User: The target is a DUF4230 domain-containing protein from Saprospiraceae.

Target sequence: MSNEVILNQIKEVAKLVSVEGYFTEIYKYKNYYNLDWSIFTKRALVRVKAKVSMGIDLNKMKFDFDETSKTLTIGPMPQPELFSIDHDIDYYDISEGTFNSFSSDDFNKINNDVKQYIRNVALKSELPQRAKLQSQKTLETIRILAETAGWKVIEEGIAPEKG

Starting minibinder sequence: MNDEEFDRLEERVYRRLDRKVQKIVDAERRGDSEETVERHLADWQRAAAEGDAELNRGYEELQAWRAAQ

Backbone model:
Amino acid sequence: MSNEVILNQIKEVAKLVSVEGYFTEIYKYKNYYNLDWSIFTKRALVRVKAKVSMGIDLNKMKFDFDETSKTLTIGPMPQPELFSIDHDIDYYDISEGTFNSFSSDDFNKINNDVKQYIRNVALKSELPQRAKLQSQKTLETIRILAETAGWKVIEEGIAPEKG
Amino acid sequence: MNDEEFDRLEERVYRRLDRKVQKIVDAERRGDSEETVERHLADWQRAAAEGDAELNRGYEELQAWRAAQ
């Protein structure tokens, strides 16, 4: 099997590897509040549902084919990165008129603060480890494809994989 | 689990959490003691953690099912 055929198979397998996680939080009771106006009180609840996508872009990895030794060297695996946050915010008005005083700028600031909060939660969750494990499974598929085609496989800069 | 099964799981989890949020809202509107409100909040937090775990496990199963199709 030629290196061009193997490379095409690698590209189909090694696209963007992502995992997703669900997070549900109440903003008010987390004392996570840094707004310029006084809406952060016990009299209003902001509930957040979030779906987070995190992963490793294996397309950024370098694949080096040495035809003389018939060796495929796979460059180091990148660290997981956050790809997207898709969140939904529900507001519960505890006191009459609480949200009637909010401008669109106020709601935009809440939205941005929520995104930052969810980003921090996701980075400290199990998502980065799950992204690494899924990426390792994908690399194993690549290794098998190359080895079946007669290539010796070496993985570079792989502090976690010492193999 | 297929897409329809995951949608049903999501609906079940959020419906349960919505009922518990309403308990917090109702307690606040009644002027219940801070202790009572905090008890409802703690109950919601436990249910939310359980719900997130259910959704994350279910989503992994959905992804496995999709990969097998």

Expert: All structures and outcomes discussed here come from computation, not from experiment.

User: The first round is p.Glu28Ile, in the binder's first helix, where Glu28 rests against target Ile94. Which binds more strongly, the variant or the starting design?

Expert: Neither; they look equivalent in the predictions. Ile28 still meets target Ile94, and binder Arg29 gains a hydrogen bond to that residue's backbone, with no evident benefit. The starting design remains the template, the best design so far, on which each new edit is made.

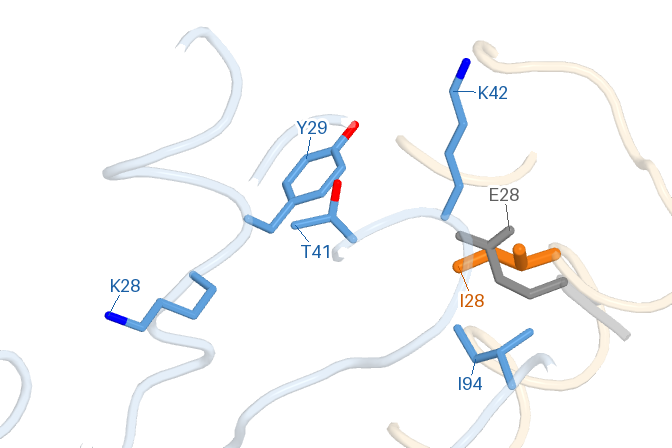
The p.Glu28Ile edit, with the old side chain in gray, the new one in orange and target residues, including Lys28 and Ile94, in blue. Only one of the repeated predictions is pictured each time, with dashes for its possible hydrogen bonds; the text counts only contacts that most of the models share.

User: Binder Asp18, in the first helix, forms a salt bridge with target Arg47. What's the likely effect of p.Asp18Pro?

Expert: A large predicted loss in binding, with no reliable placement on the target. Proline removes the negative charge and tends to disrupt helices, and either could be responsible. The template keeps Asp18.

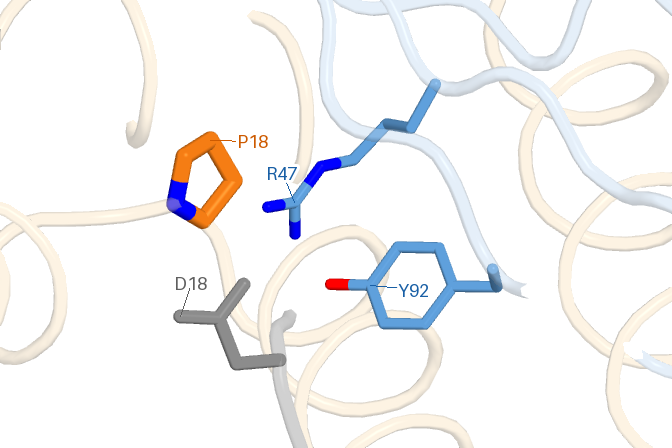
The p.Asp18Pro variant laid onto the template's pose, beside target Arg47 and Tyr92.

User: Leu41, in the binder's second helix, only grazes target Ile26. How should p.Leu41Tyr rank against the template?

Expert: Above it in predicted binding. Tyr41 sits against target Ile26, and binder Leu17 picks up contact with target Thr24. The larger ring probably covers a hydrophobic surface that leucine could hardly reach. This variant becomes the template.

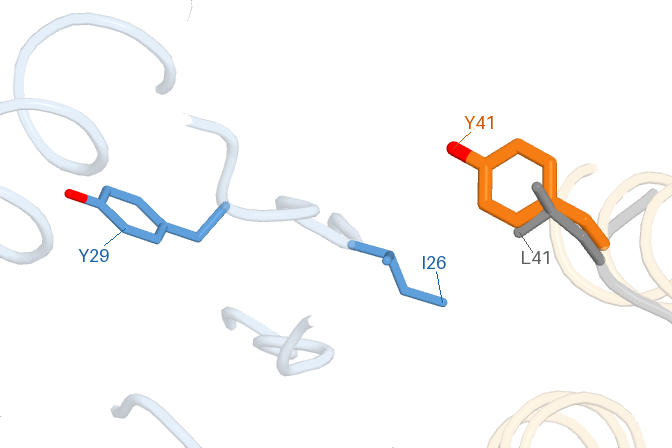
The p.Leu41Tyr edit with target Ile26 and Tyr29.

User: Arg29, in the binder's first helix, hydrogen-bonds to the backbone of target Asp93 and leans on Ile94. Which way does affinity move with p.Arg29Phe?

Expert: Downward, as modelled. Phe29 lies along target Asp93, Ile94 and Ser95, but its ring cannot make the hydrogen bond. The added packing apparently does not repay that loss, so Arg29 stays.

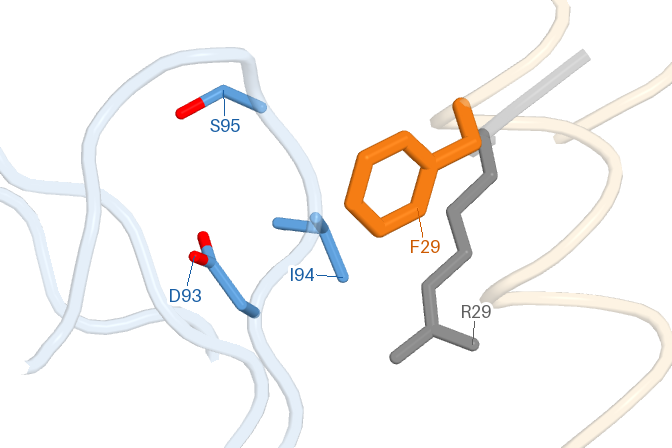
The p.Arg29Phe edit with target Asp93, Ile94 and Ser95.

User: Binder Glu28 contacts target Ile94. Binder Tyr59, in the second helix, nestles against target Glu20, Tyr22 and Lys51, and hydrogen-bonds to that lysine. Is p.Glu28Trp/p.Tyr59Lys a gain-of-affinity pair?

Expert: No, predicted affinity falls sharply, and no convincing complex emerges. Lys59 would give up the aromatic packing and bring a positive charge near target Lys51, while Trp28 may be too bulky. The two effects cannot be separated, and neither edit is kept.

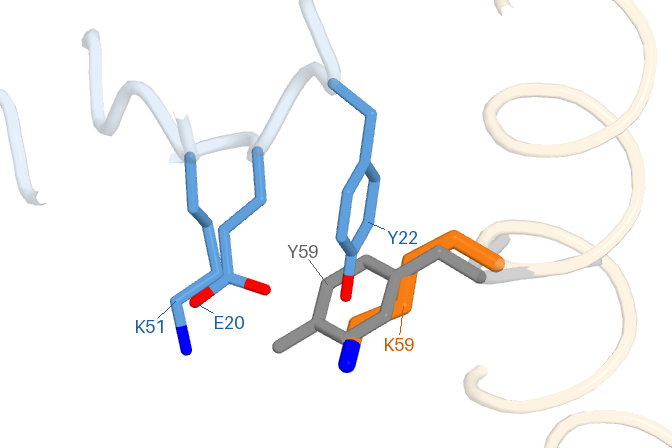
The p.Tyr59Lys edit with target Glu20, Tyr22 and Lys51.

User: On the binder's first helix, Asp18 pairs with target Arg47, and Ile24 touches target Leu45. Which binds more strongly, p.Asp18Trp/p.Ile24Leu or the template?

Expert: The template, by a wide predicted margin. The variant has no dependable bound arrangement. Losing the salt bridge is a plausible cause, shared with the proline variant, but tryptophan's bulk or the altered branching at position 24 could contribute. Both edits are dropped.

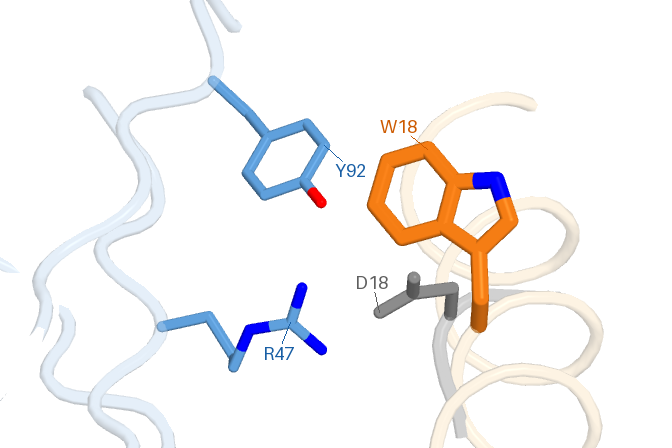
The p.Asp18Trp edit laid onto the template's pose, near target Arg47 and Tyr92.

User: Gln63, in the binder's second helix, has no lasting contact with the target. Where should p.Gln63Arg rank?

Expert: About level with the template in computed binding. Arg63 ends up near target Arg130, another positive charge, and seems to find no favorable partner. The template is unchanged.

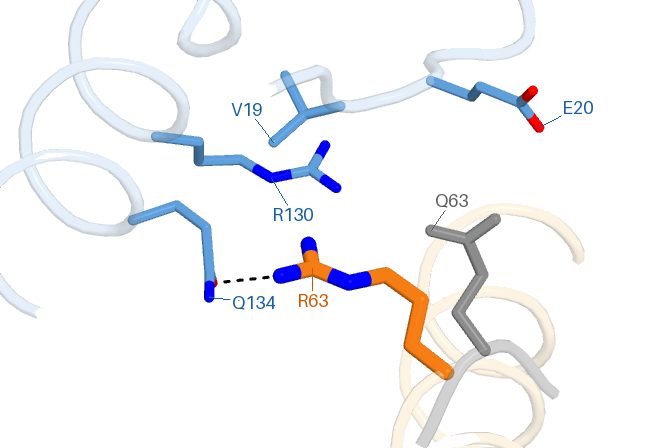
The p.Gln63Arg edit with target Val19, Glu20, Arg130 and Gln134.

User: So binder Glu28 still rests on target Ile94, and binder Gln63 still lacks a steady partner. What's the likely effect of p.Glu28Met/p.Gln63Lys?

Expert: A gain in binding is predicted. Met28 keeps the contact with target Ile94, while Lys63 forms a salt bridge with target Glu20 and a hydrogen bond to the backbone of Ser18. Lysine may fit a polar site that arginine missed, and methionine may suit its hydrophobic neighbor, but neither edit is tested alone. Both enter the template.

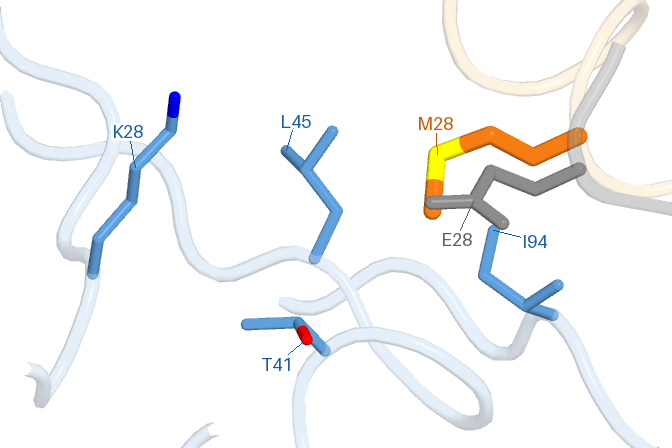
The p.Glu28Met edit with target Lys28, Thr41, Leu45 and Ile94.

User: Val25, in the binder's first helix, tucks against target Tyr92 and Ile94. How does p.Val25Leu rank against the template?

Expert: Below it in predicted binding. Leu25 touches target Leu45 and Tyr92 but leaves Ile94. Farther away, binder Ala48 loses contact with target Thr24, and binder Lys63 loses its hydrogen bond to target Ser18. The longer side chain may nudge the whole binder out of position. Val25 stays.

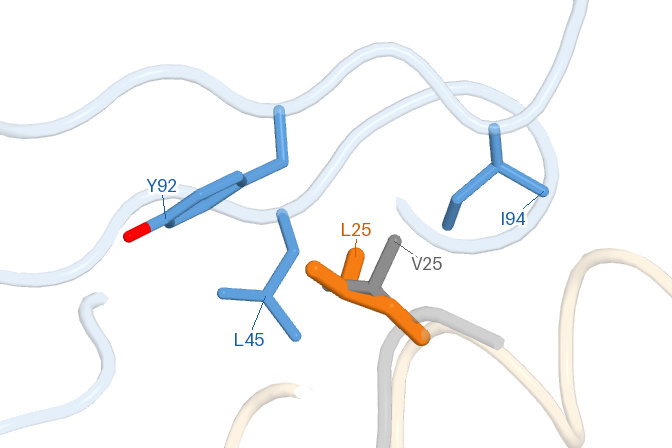
The p.Val25Leu edit with target Leu45, Tyr92 and Ile94.

User: For that same valine, against target Tyr92 and Ile94, which direction does affinity take with p.Val25Trp?

Expert: Steeply downward in the predictions, which cannot place the binder with confidence. Together with the leucine result, this suggests a snug site with little room for anything larger than valine. The edit is discarded.

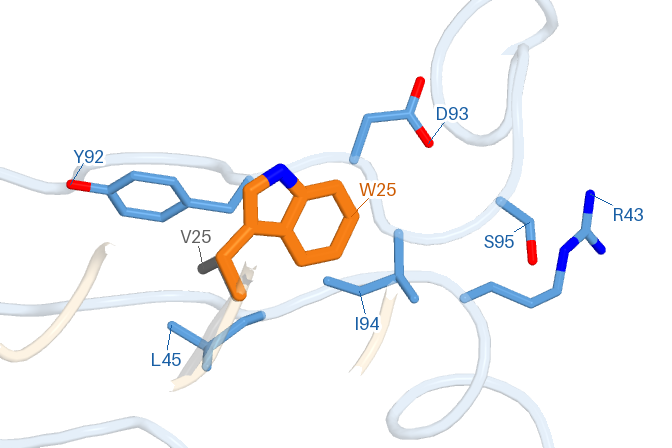
The p.Val25Trp variant laid onto the template's pose, among target residues including Leu45, Tyr92 and Ile94.

User: Binder Arg29 still engages the target's Asp93 backbone and Ile94. Does p.Arg29Ala raise affinity?

Expert: No, it is expected to reduce it. Ala29 loses the hydrogen bond and scarcely reaches target Ile94. Binder Val21 also loses contact with target Arg47, and binder Lys63 its bond to target Ser18. As with phenylalanine, the missing hydrogen bond to Asp93 is a likely cause. Arg29 is retained.

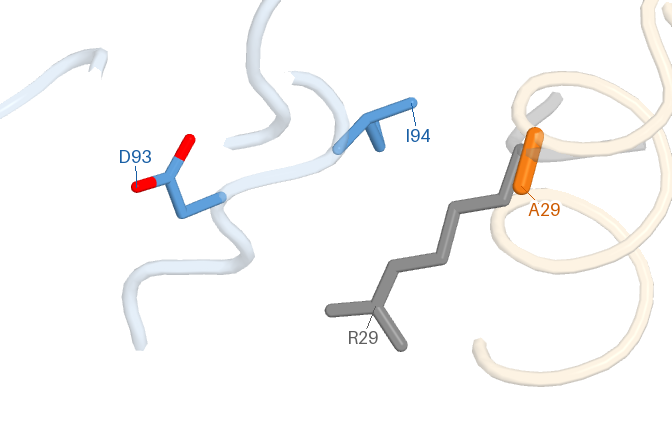
The p.Arg29Ala edit with target Asp93 and Ile94.

User: Phe6, early in the binder's first helix, lies against target Tyr22. Which binds more strongly, p.Phe6Met or the template?

Expert: The template is predicted to, so Phe6 stays. Met6 still touches target Tyr22, and binder Glu10 gains a hydrogen bond to that tyrosine, but binder Ala48 comes away from target Thr24. A rigid ring probably suits the aromatic partner better than a flexible chain does.

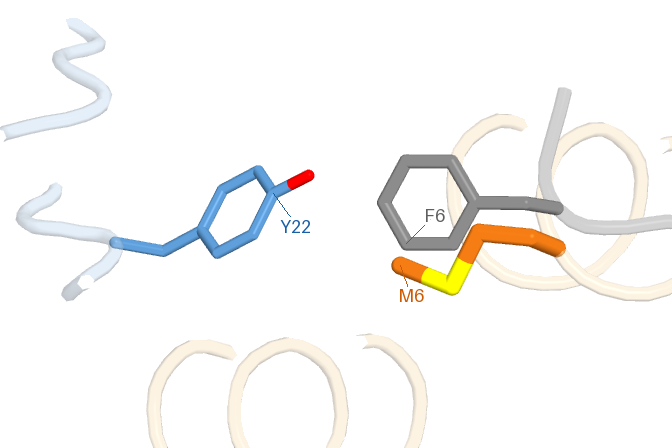
The p.Phe6Met edit with target Tyr22.

User: In the binder's second helix, Glu60 forms a salt bridge with target Arg130 but sits near the like-charged target Glu20. Binder Lys63 engages that Glu20 and the target's Ser18 backbone. What is p.Glu60Ser/p.Lys63Ala likely to do?

Expert: Weaken binding, by prediction. Ser60 only brushes target Arg130, and Ala63 has no stable contact. Binder Tyr59 leaves target Lys51 and hydrogen-bonds to Glu20 instead, while binder Ala48 loses target Thr24. Giving up the salt bridges probably outweighs any relief from repulsion, though each edit's share is unknown. Neither is kept.

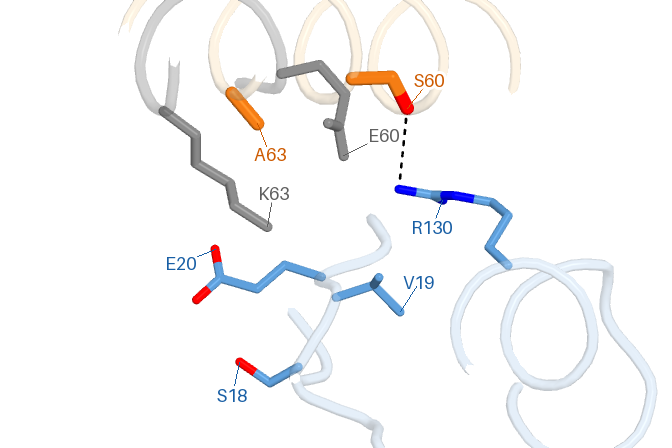
The p.Glu60Ser/p.Lys63Ala edits with target Ser18, Val19, Glu20 and Arg130.

User: Binder Tyr59 contacts target Glu20, Tyr22 and Lys51, with a hydrogen bond to the lysine. How should p.Tyr59Leu be ranked?

Expert: Below the template in modelled binding. Leu59 still meets target Glu20 and Tyr22 but loses both the packing and the hydrogen bond with Lys51. Tyrosine's reach and hydroxyl seem to offer more than hydrophobicity alone, and it stays.

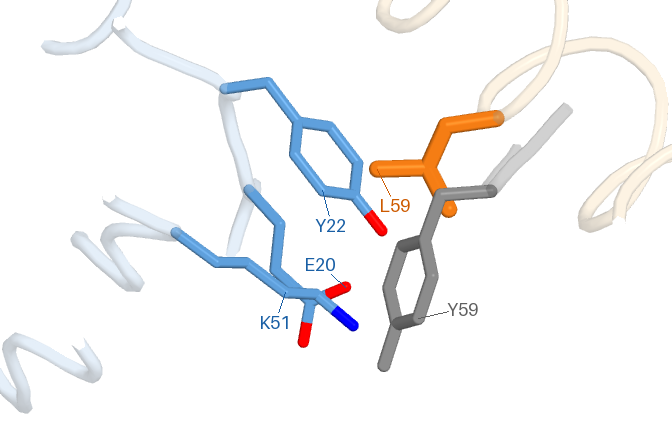
The p.Tyr59Leu edit with target Glu20, Tyr22 and Lys51.

User: Tyr14, in the binder's first helix, rests on target Lys49. Where does affinity go with p.Tyr14Arg?

Expert: Far downward, as computed, with no trustworthy bound structure. An aromatic ring can lie along a lysine's hydrocarbon stem, whereas arginine would probably be repelled by target Lys49 and nearby Arg47. The template keeps Tyr14.

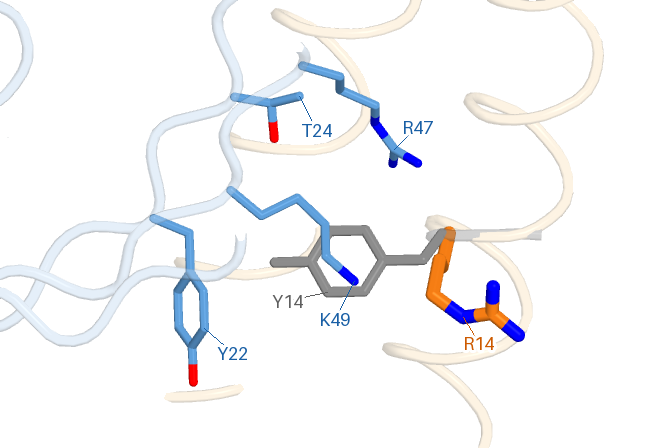
The p.Tyr14Arg edit with target Tyr22, Thr24, Arg47 and Lys49.

User: Back at binder Arg29, which bonds to the backbone of target Asp93 and touches Ile94, is p.Arg29Tyr a gain-of-affinity edit?

Expert: No, predicted affinity drops greatly, and the binder's position becomes uncertain. Losing arginine's hydrogen bond may again contribute, but the contacts do not explain why the drop is larger than with phenylalanine or alanine. Arg29 remains.

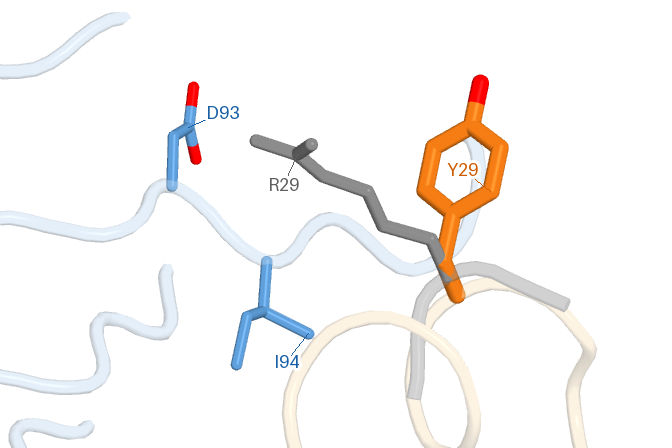
The p.Arg29Tyr edit with target Asp93 and Ile94.

User: Leu17, in the binder's first helix, now makes only glancing contact with target Thr24 and Arg47. Which binds more strongly, p.Leu17Asp or the template?

Expert: The variant appears stronger in the predictions. Asp17 forms a salt bridge with target Arg47, alongside the one from binder Asp18. A complementary charge probably does more here than a loosely placed hydrophobic group. This variant becomes the template.

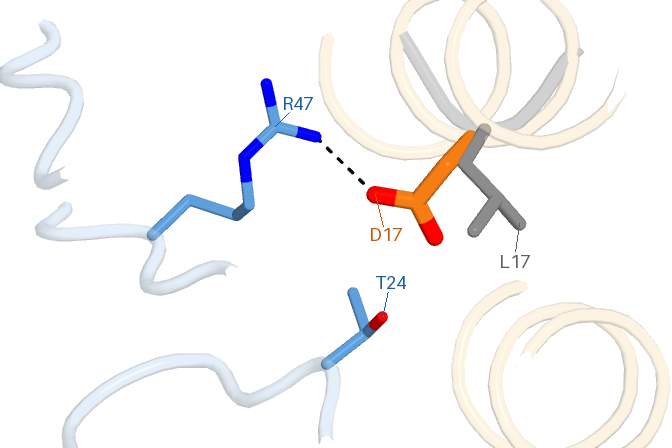
The p.Leu17Asp edit with target Thr24 and Arg47.

User: Which design is best overall?

Expert: The one carrying p.Leu17Asp/p.Glu28Met/p.Leu41Tyr/p.Gln63Lys. It is predicted to bind far better than the starting design, and its interface is modelled with confidence.

Its sequence is: MNDEEFDRLEERVYRRDDRKVQKIVDAMRRGDSEETVERHYADWQRAAAEGDAELNRGYEELKAWRAAQ

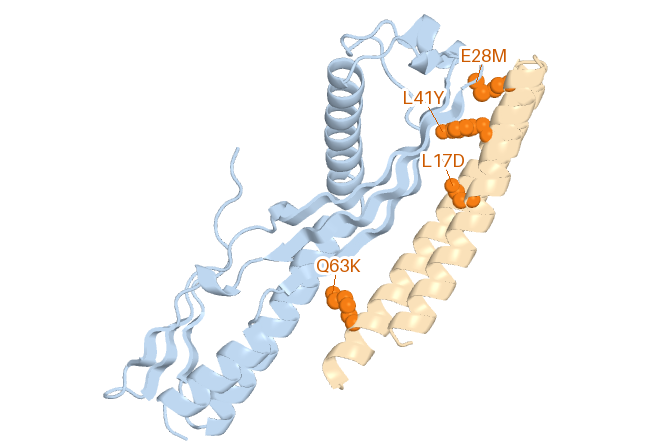
The whole final complex, with the target in pale blue, the binder in pale orange and the side chains that differ from the start as orange spheres.

User: What does this target want from a binder?

Expert: The predictions favor two helices laid against the target's strands, combining close packing with matched charges. On the binder's first helix, that means acidic residues at 17 and 18 for target Arg47, and aromatic rings at 6 and 14 for target Tyr22 and Lys49. A compact valine at 25 suits the target patch of Leu45, Tyr92 and Ile94, which binder Val21, Ile24 and Met28 also cover. Arginine at 29 reaches the backbone of target Asp93 and outranks every replacement tried.

On the second helix, they favor tyrosine at 41 for target Ile26, and tyrosine at 59 for target Glu20, Tyr22 and Lys51. Binder Glu60 and Lys63 pair with target Arg130 and Glu20, though their support, like that for Met28, comes only from paired edits. Binder Trp44, Ala48, Asp52, Leu55 and Asn56 line the target strand from Tyr22 to Ile26, with Asp52 and Asn56 hydrogen-bonding to its backbone, but no round tests them.

On the binder, the predictions argue against larger side chains at 25, a positive charge at 14, proline at 18, and replacing Phe6, Arg29 or Tyr59. They favor keeping established hydrogen bonds and salt bridges, and giving weakly engaged positions, such as 17 and 41, side chains that complement the target residue beside them.